# Fitting a minibinder to a DUF421 protein

The binder covers a varied surface on its target, a DUF421 domain-containing protein from Paenibacillaceae. One part is a loop that mixes acidic and hydrophobic side chains. The other is a helical patch where arginines lie beside small and nonpolar residues.

Target sequence: MSETIVKLSQNNALMVEQLRQKGLSDEQIVNDAIARTLPVDDSMFEFDYNELSNFVEQELSTLQSALRDGYQIKYNTIRGIRCWILIVFEQDPVLVFDAGKEAVYATLNKTQQQQLQQVLSHGWQLSVLNEETGEIVIKPIG

The 63-residue binder meets this surface with its N-terminal loop and its second helix.

Starting binder sequence: KRLGQMNHAEFLVEVEEWKKLIAYVEKYGAGVSPEELAMLKMKLEIIKFHAEIKKQQEKEANQ

Here is the predicted structure of the unmutated complex.
């Protein structure tokens, strides 16, 4: 039934999660995306939710599956991982941009770690630095 | 114009304007708290993120 987890683009995943933070239910997100009545994004991100509505016109079942059963992000970037953590967990992680040393540092409880691990793109690895504090690091594989 | 509605070239202009603003605040910023400066820097990083996304979307559209 839900053995295959759908993939969302990073931007679509971020838009969905920002709408959830605004308090829309999953059904409201789908219905308003179809109707093109999603609210104007007054967050710092200023997303254009018409992009999500365009996606739904072509990929409705993908969005429904993502909301019901979860999703994986197709291609993360370091800034996209930061934005996801900021939106979903309301924490601003610490980024390292140095070439060859790219990393995202955050403090997440075990439930949050599992949630992030589920959505994280295959090219990125989450490692626990301190089990007691929940300090973690996310780095590219390779 | 809203960030989500800009194209890649427009985002590159915004990145440079926000860099100038931050440099000005760092040099002359009496009355700007460290927290306020951190928020400006966060906004710049969000603008850079949008630039990344639009660059990829425009590349895909040209294939």

All structures and binding effects here are computed, and none has been measured. Each variant is made from and compared with the parent, the best design so far. Mutations are always in the binder, and target residues are marked as such.

## The target's acidic loop and helical patch

Q: What does alanine in place of Gly4 do in the binder's loop?

A: It is predicted to be harmful, so glycine stays. A backbone hydrogen bond with target Glu46 gives way to packing against target Asp48, and Lys54 loses its salt bridge to target Glu51. Glycine's flexibility may be what lets the backbones pair.

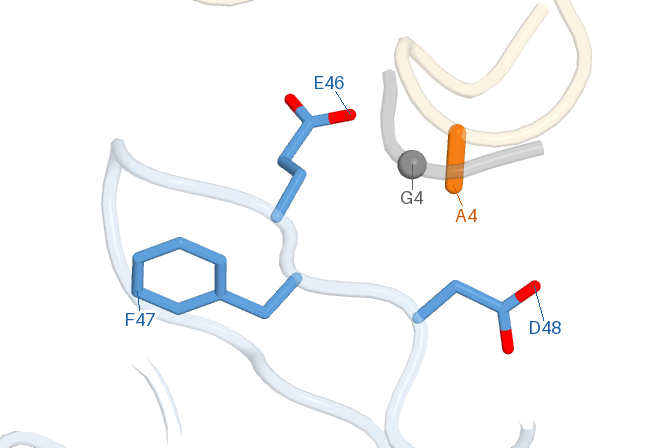
Alanine (new, orange) in place of Gly4 (old, gray), with target Glu46, Phe47 and Asp48 in blue. The close-ups each come from a single predicted structure, whose polar contacts are dashed; a bond that most other predictions lack is treated as absent in the text.

Q: What about arginine in place of Glu45 and lysine in place of His50, both in helix 2?

A: This variant ranks far lower, with no reliable placement on the target. In the parent, Glu45 pairs with target Arg79, while His50 hydrogen-bonds to the backbone of target Phe45 and rests against target Phe47. Either new positive charge could be responsible.

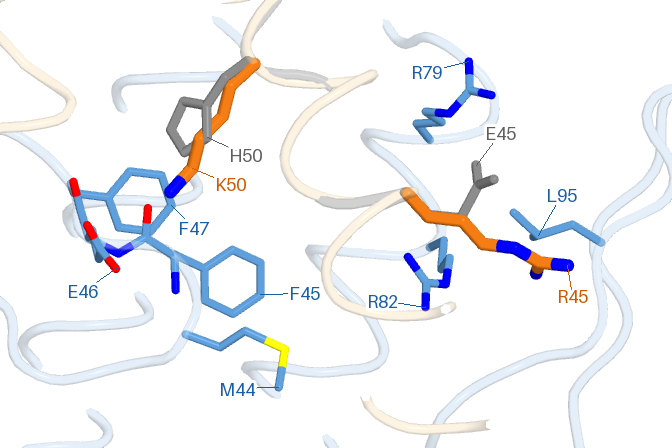
Arg45 and Lys50 overlaid on the parent's pose, with target Phe45, Phe47 and Arg79.

Q: How does tyrosine in place of Phe49 fare in helix 2?

A: It is a predicted gain and becomes the parent. The ring still lies against target Leu14, Arg79, Gly80 and Cys83, and a hydrogen bond to target Asn11 appears. The added hydroxyl probably supplies a polar contact without sacrificing packing.

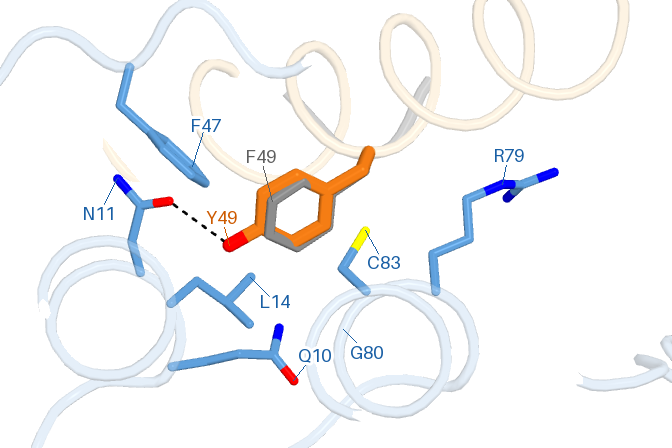
Tyrosine in place of Phe49, with target Asn11, Leu14, Arg79 and Cys83.

Q: One turn along, what comes of alanine in place of Ile53?

A: It is predicted to be harmless but no better, so isoleucine stays. Packing against target Asn11 dwindles, while Arg2 gains a hydrogen bond to the backbone of target Phe47. Bulk here seems dispensable.

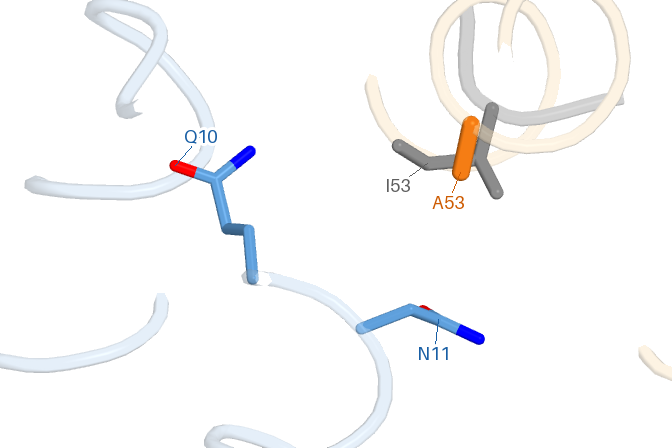
Alanine in place of Ile53, with target Gln10 and Asn11.

Q: And asparagine in place of Lys1, at the binder's tip?

A: This is a large predicted loss. Lysine has no lasting target contact, and asparagine only grazes target Glu46. Lys43 stops packing against target Met44, but the contacts hardly explain so big an effect.

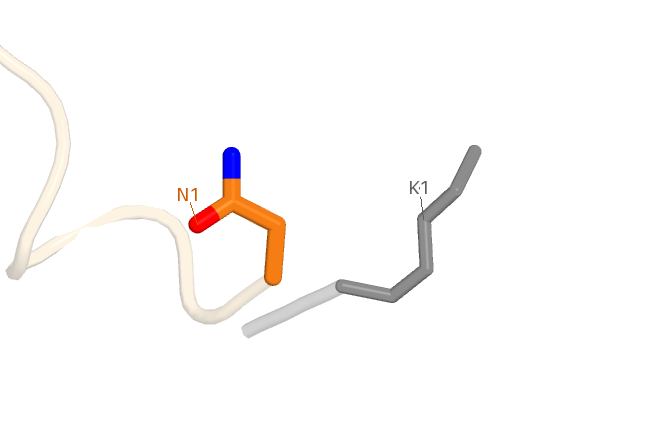
Asparagine in place of Lys1, with no target residue near enough to draw.

## The middle of helix 2

Q: What follows from glutamate in place of Tyr49 and aspartate in place of Gln57?

A: The pair is expected to hurt badly. Glu49 forms salt bridges with target Arg79 and Arg82 but gives up target Asn11, Leu14 and Gly80. Asp57 loses glutamine's hydrogen bond to target Glu51. The new charge pairs apparently cannot cover the combined losses.

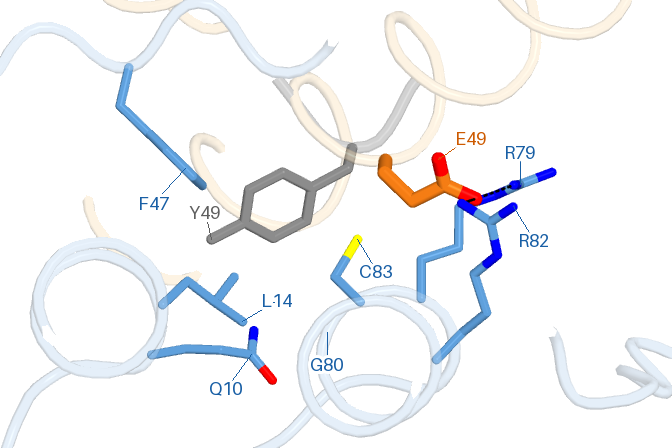
Glutamate in place of Tyr49, with target Leu14, Arg79 and Arg82.

Q: What happens with glutamine in place of Glu52?

A: It ranks far lower. Glutamate hydrogen-bonds to target Thr77 and pairs with target Arg79, whereas glutamine merely brushes that threonine. Tyr49 also loses target Cys83. Since the two side chains are similar in size, the charge probably matters.

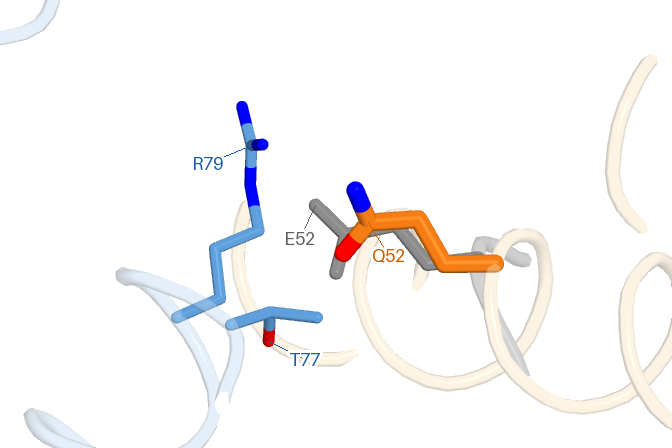
Glutamine in place of Glu52, with target Thr77 and Arg79.

Q: How about glutamate in place of His50?

A: It is predicted to be very harmful, and no dependable bound structure emerges. Histidine meets target Phe47 and the backbone of target Phe45. A charge is probably costly to bury in these aromatic surroundings.

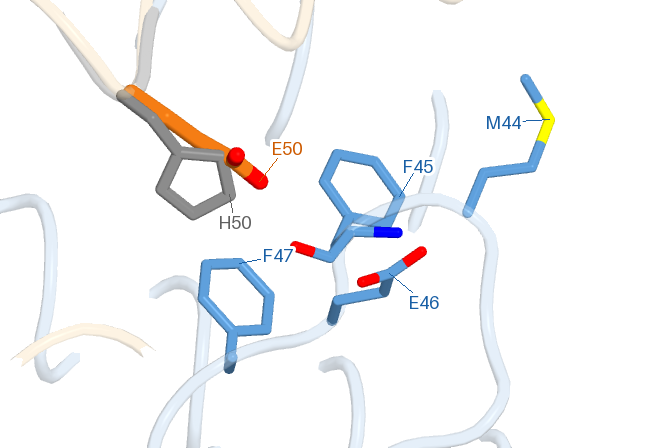
Glu50 overlaid on the parent's pose, with target Phe45 and Phe47.

## The binder's loop and the helix beside it

Q: Suppose we combine glutamine in place of Leu3, methionine in place of Tyr49 and threonine in place of Glu52?

A: The predicted loss is large, and the binder's position becomes uncertain. The parent uses these residues to hold target Glu46, the patch around target Leu14, and target Thr77 and Arg79. The three effects cannot be separated.

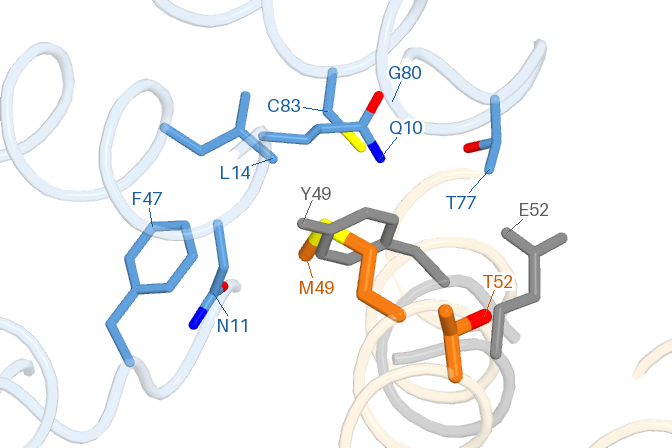
Met49 and Thr52 as mutated, with target Asn11, Leu14 and Thr77.

Q: What does glutamate in place of Leu3 do alone?

A: It ranks far lower. Leucine lies against target Glu46 and hydrogen-bonds to it through its own backbone. Glutamate instead reaches target Asn11, Phe47 and Asp48, close to the like charge of target Glu51, and Gly4 loses its backbone pairing. The acidic surface may push the loop out of place.

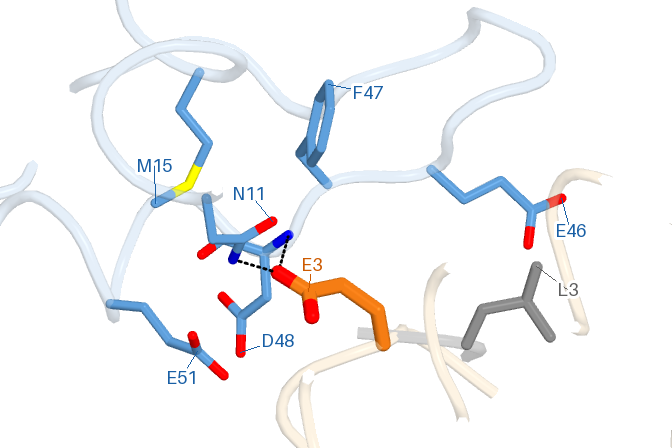
Glutamate in place of Leu3, with the parent overlaid on the new pose beside target Asn11, Glu46 and Glu51.

Q: What of serine in place of both Gly4 and Glu45?

A: Together they are expected to hurt greatly, leaving no trustworthy pose. The backbone bond to target Glu46 and the salt bridge to target Arg79 are both at stake, so either mutation could be the cause.

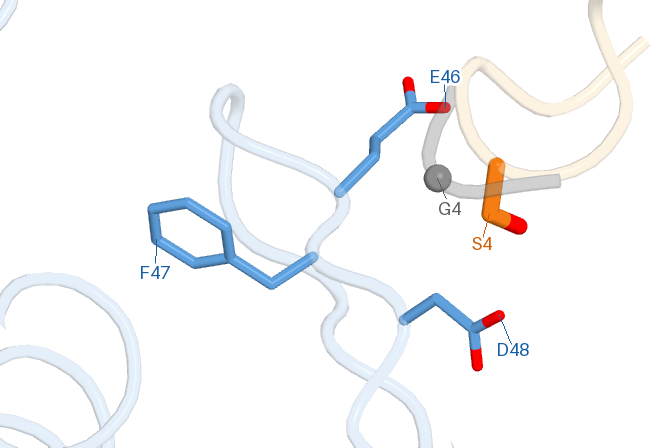
Serine in place of Gly4, with target Glu46, Phe47 and Asp48.

Q: How do glutamine in place of Arg2, leucine in place of Met39 and phenylalanine in place of Gln57 fare?

A: They rank far lower, without a settled placement. In the parent, Arg2 skims target Glu46, Met39 rests on target Met44, and Gln57 hydrogen-bonds to target Glu51. Phenylalanine cannot make that bond, though its share of the loss is unknown.

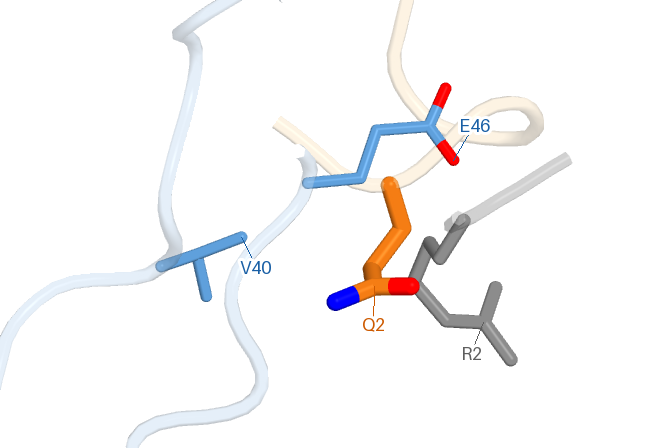
Glutamine in place of Arg2, with target Val40 and Glu46.

## Around target Met44, Phe45 and Arg79

Q: What comes of phenylalanine in place of Lys48 and methionine in place of His50?

A: The pair is predicted to be helpful and is carried forward. Phe48 keeps lysine's packing against target Arg79 without its like charge. Met50 trades histidine's contacts for packing against target Phe45, and Tyr49 gains target Gln10. Less repulsion, a better nonpolar fit, or both may explain it.

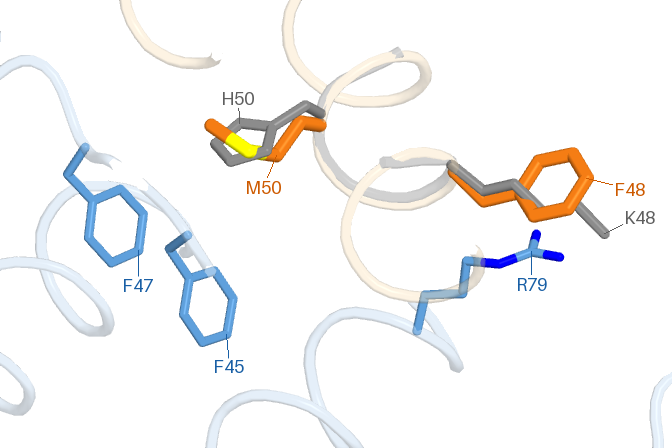
Phe48 and Met50 as mutated, with target Phe45, Phe47 and Arg79.

Q: Back in the loop, what about lysine in place of Leu3?

A: It is a large predicted loss. Lysine keeps leucine's contacts and adds a salt bridge to target Glu46 and a hydrogen bond to the backbone of target Met44. Lys43 loses those same two interactions, suggesting that the lysines compete.

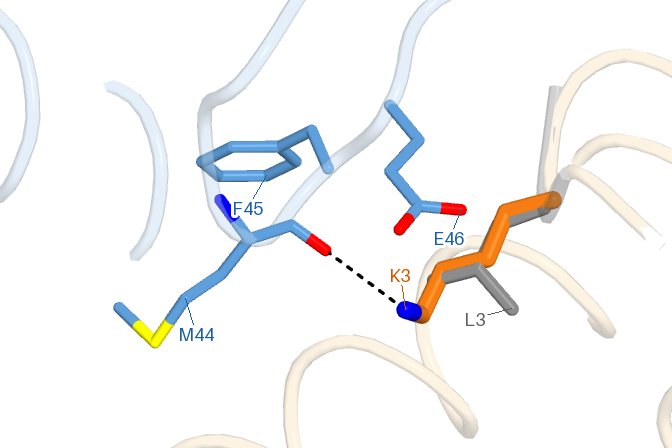
Lysine in place of Leu3, with target Met44, Phe45 and Glu46.

Q: And arginine in place of Tyr49 with valine in place of Ile53?

A: This variant ranks far lower and cannot be placed reliably. Both original residues contact target Asn11, and tyrosine also covers the helical patch. Since alanine is tolerated at 53, the likelier cause is swapping the ring for a positive charge near target Arg79.

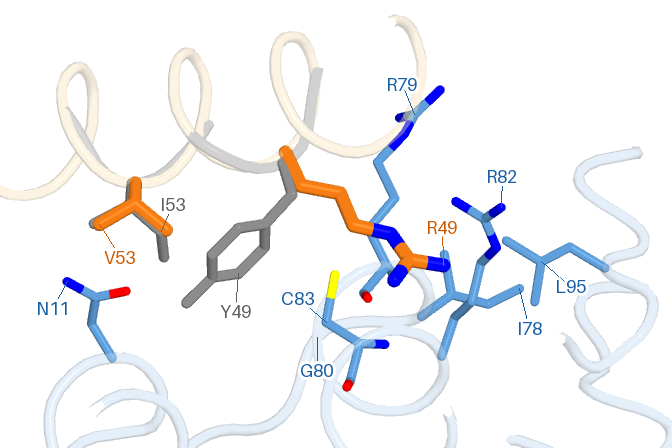
Arg49 and Val53 overlaid on the parent's pose, with target Asn11, Arg79 and Arg82.

Q: What happens with lysine in place of Met39, isoleucine in place of Met42 and leucine in place of Met50?

A: These helix 2 mutations are expected to help, and they give the new parent. Lys39 largely lets go of target Met44. Ile42 keeps target Met44 and Asp92 but loses target Leu86, which Ile46 picks up. Leu50 still meets target Phe45. Less flexible side chains may fit better, but no mutation can be credited alone.

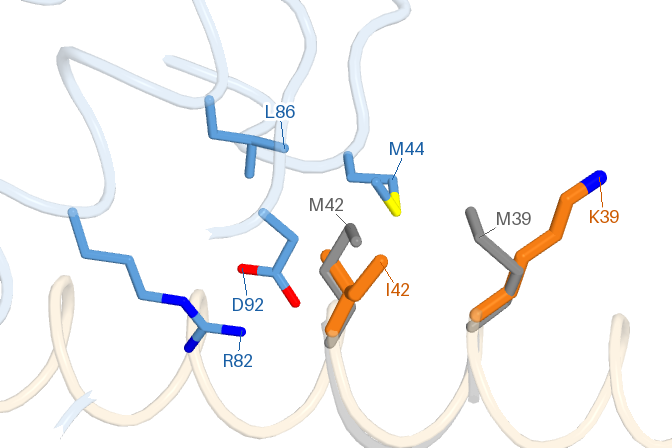
Ile42 and Lys39 as mutated, with target Met44, Leu86 and Asp92.

## Helix 1

Q: What does glutamine in place of Glu14 do?

A: It ranks about the same, and the parent stays. Neither side chain keeps up any contact with the target.

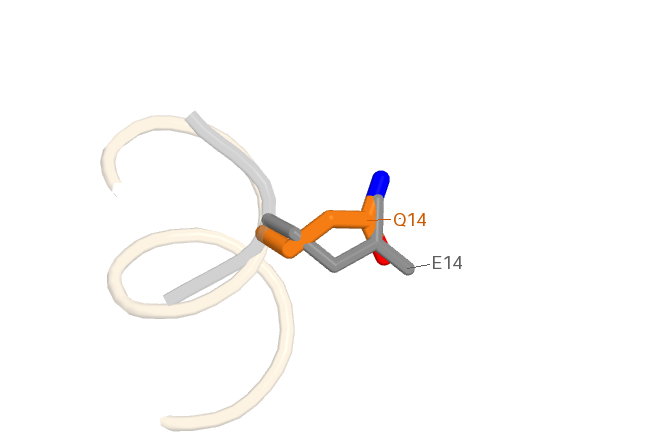
Glutamine in place of Glu14, with no target residue near enough to draw.

Q: And tyrosine in place of His8?

A: It is predicted to be neutral and is not kept. Neither ring consistently reaches the target, which probably explains the indifference.

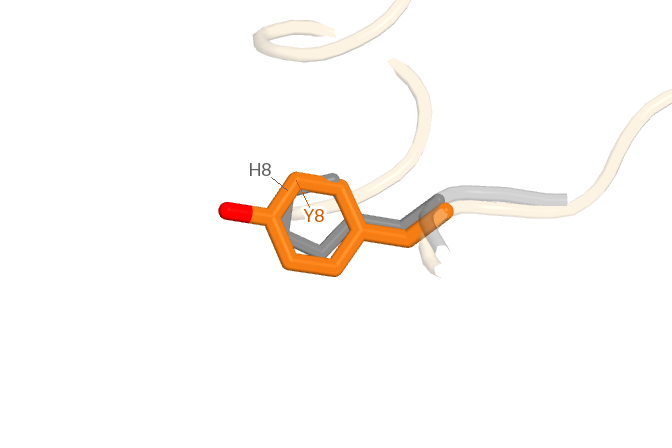
Tyrosine in place of His8, with no target residue in drawing range.

## The whole interface

The best design carries Lys39, Ile42, Phe48, Tyr49 and Leu50. It ranks far higher than the start, and its interface is predicted with confidence.

Final binder sequence: KRLGQMNHAEFLVEVEEWKKLIAYVEKYGAGVSPEELAKLKIKLEIIFYLAEIKKQQEKEANQ

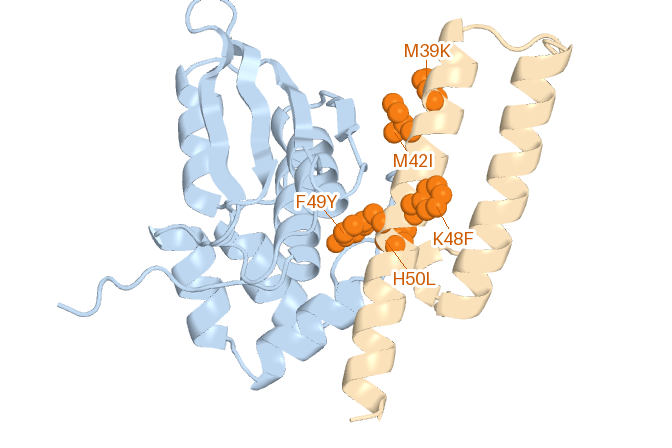
The final complex, with the target pale blue, the binder pale orange and side chains that differ from the start as orange spheres.

What does this target want? At its helical patch, the predictions favor tyrosine at binder position 49, for broad packing and a hydrogen bond to target Asn11. They favor glutamate at 52, near target Thr77 and Arg79. Glutamate at 45 and an uncharged side chain at 48 also seem to suit the target's arginines, though that evidence comes from combined mutations.

Along the target's loop, the predictions favor nonpolar side chains at binder positions 42, 46 and 50, against target Met44 and Phe45. Leu3, Gly4 and Lys43 hold target Glu46, while Lys54 and Gln57 meet target Glu51. Lys1 appears worth keeping, for unclear reasons.

The predictions argue against charges at binder positions 3, 49 and 50, anything larger than glycine at 4, and neutralizing Glu52. They also warn against a new salt bridge that takes its partner from an existing one.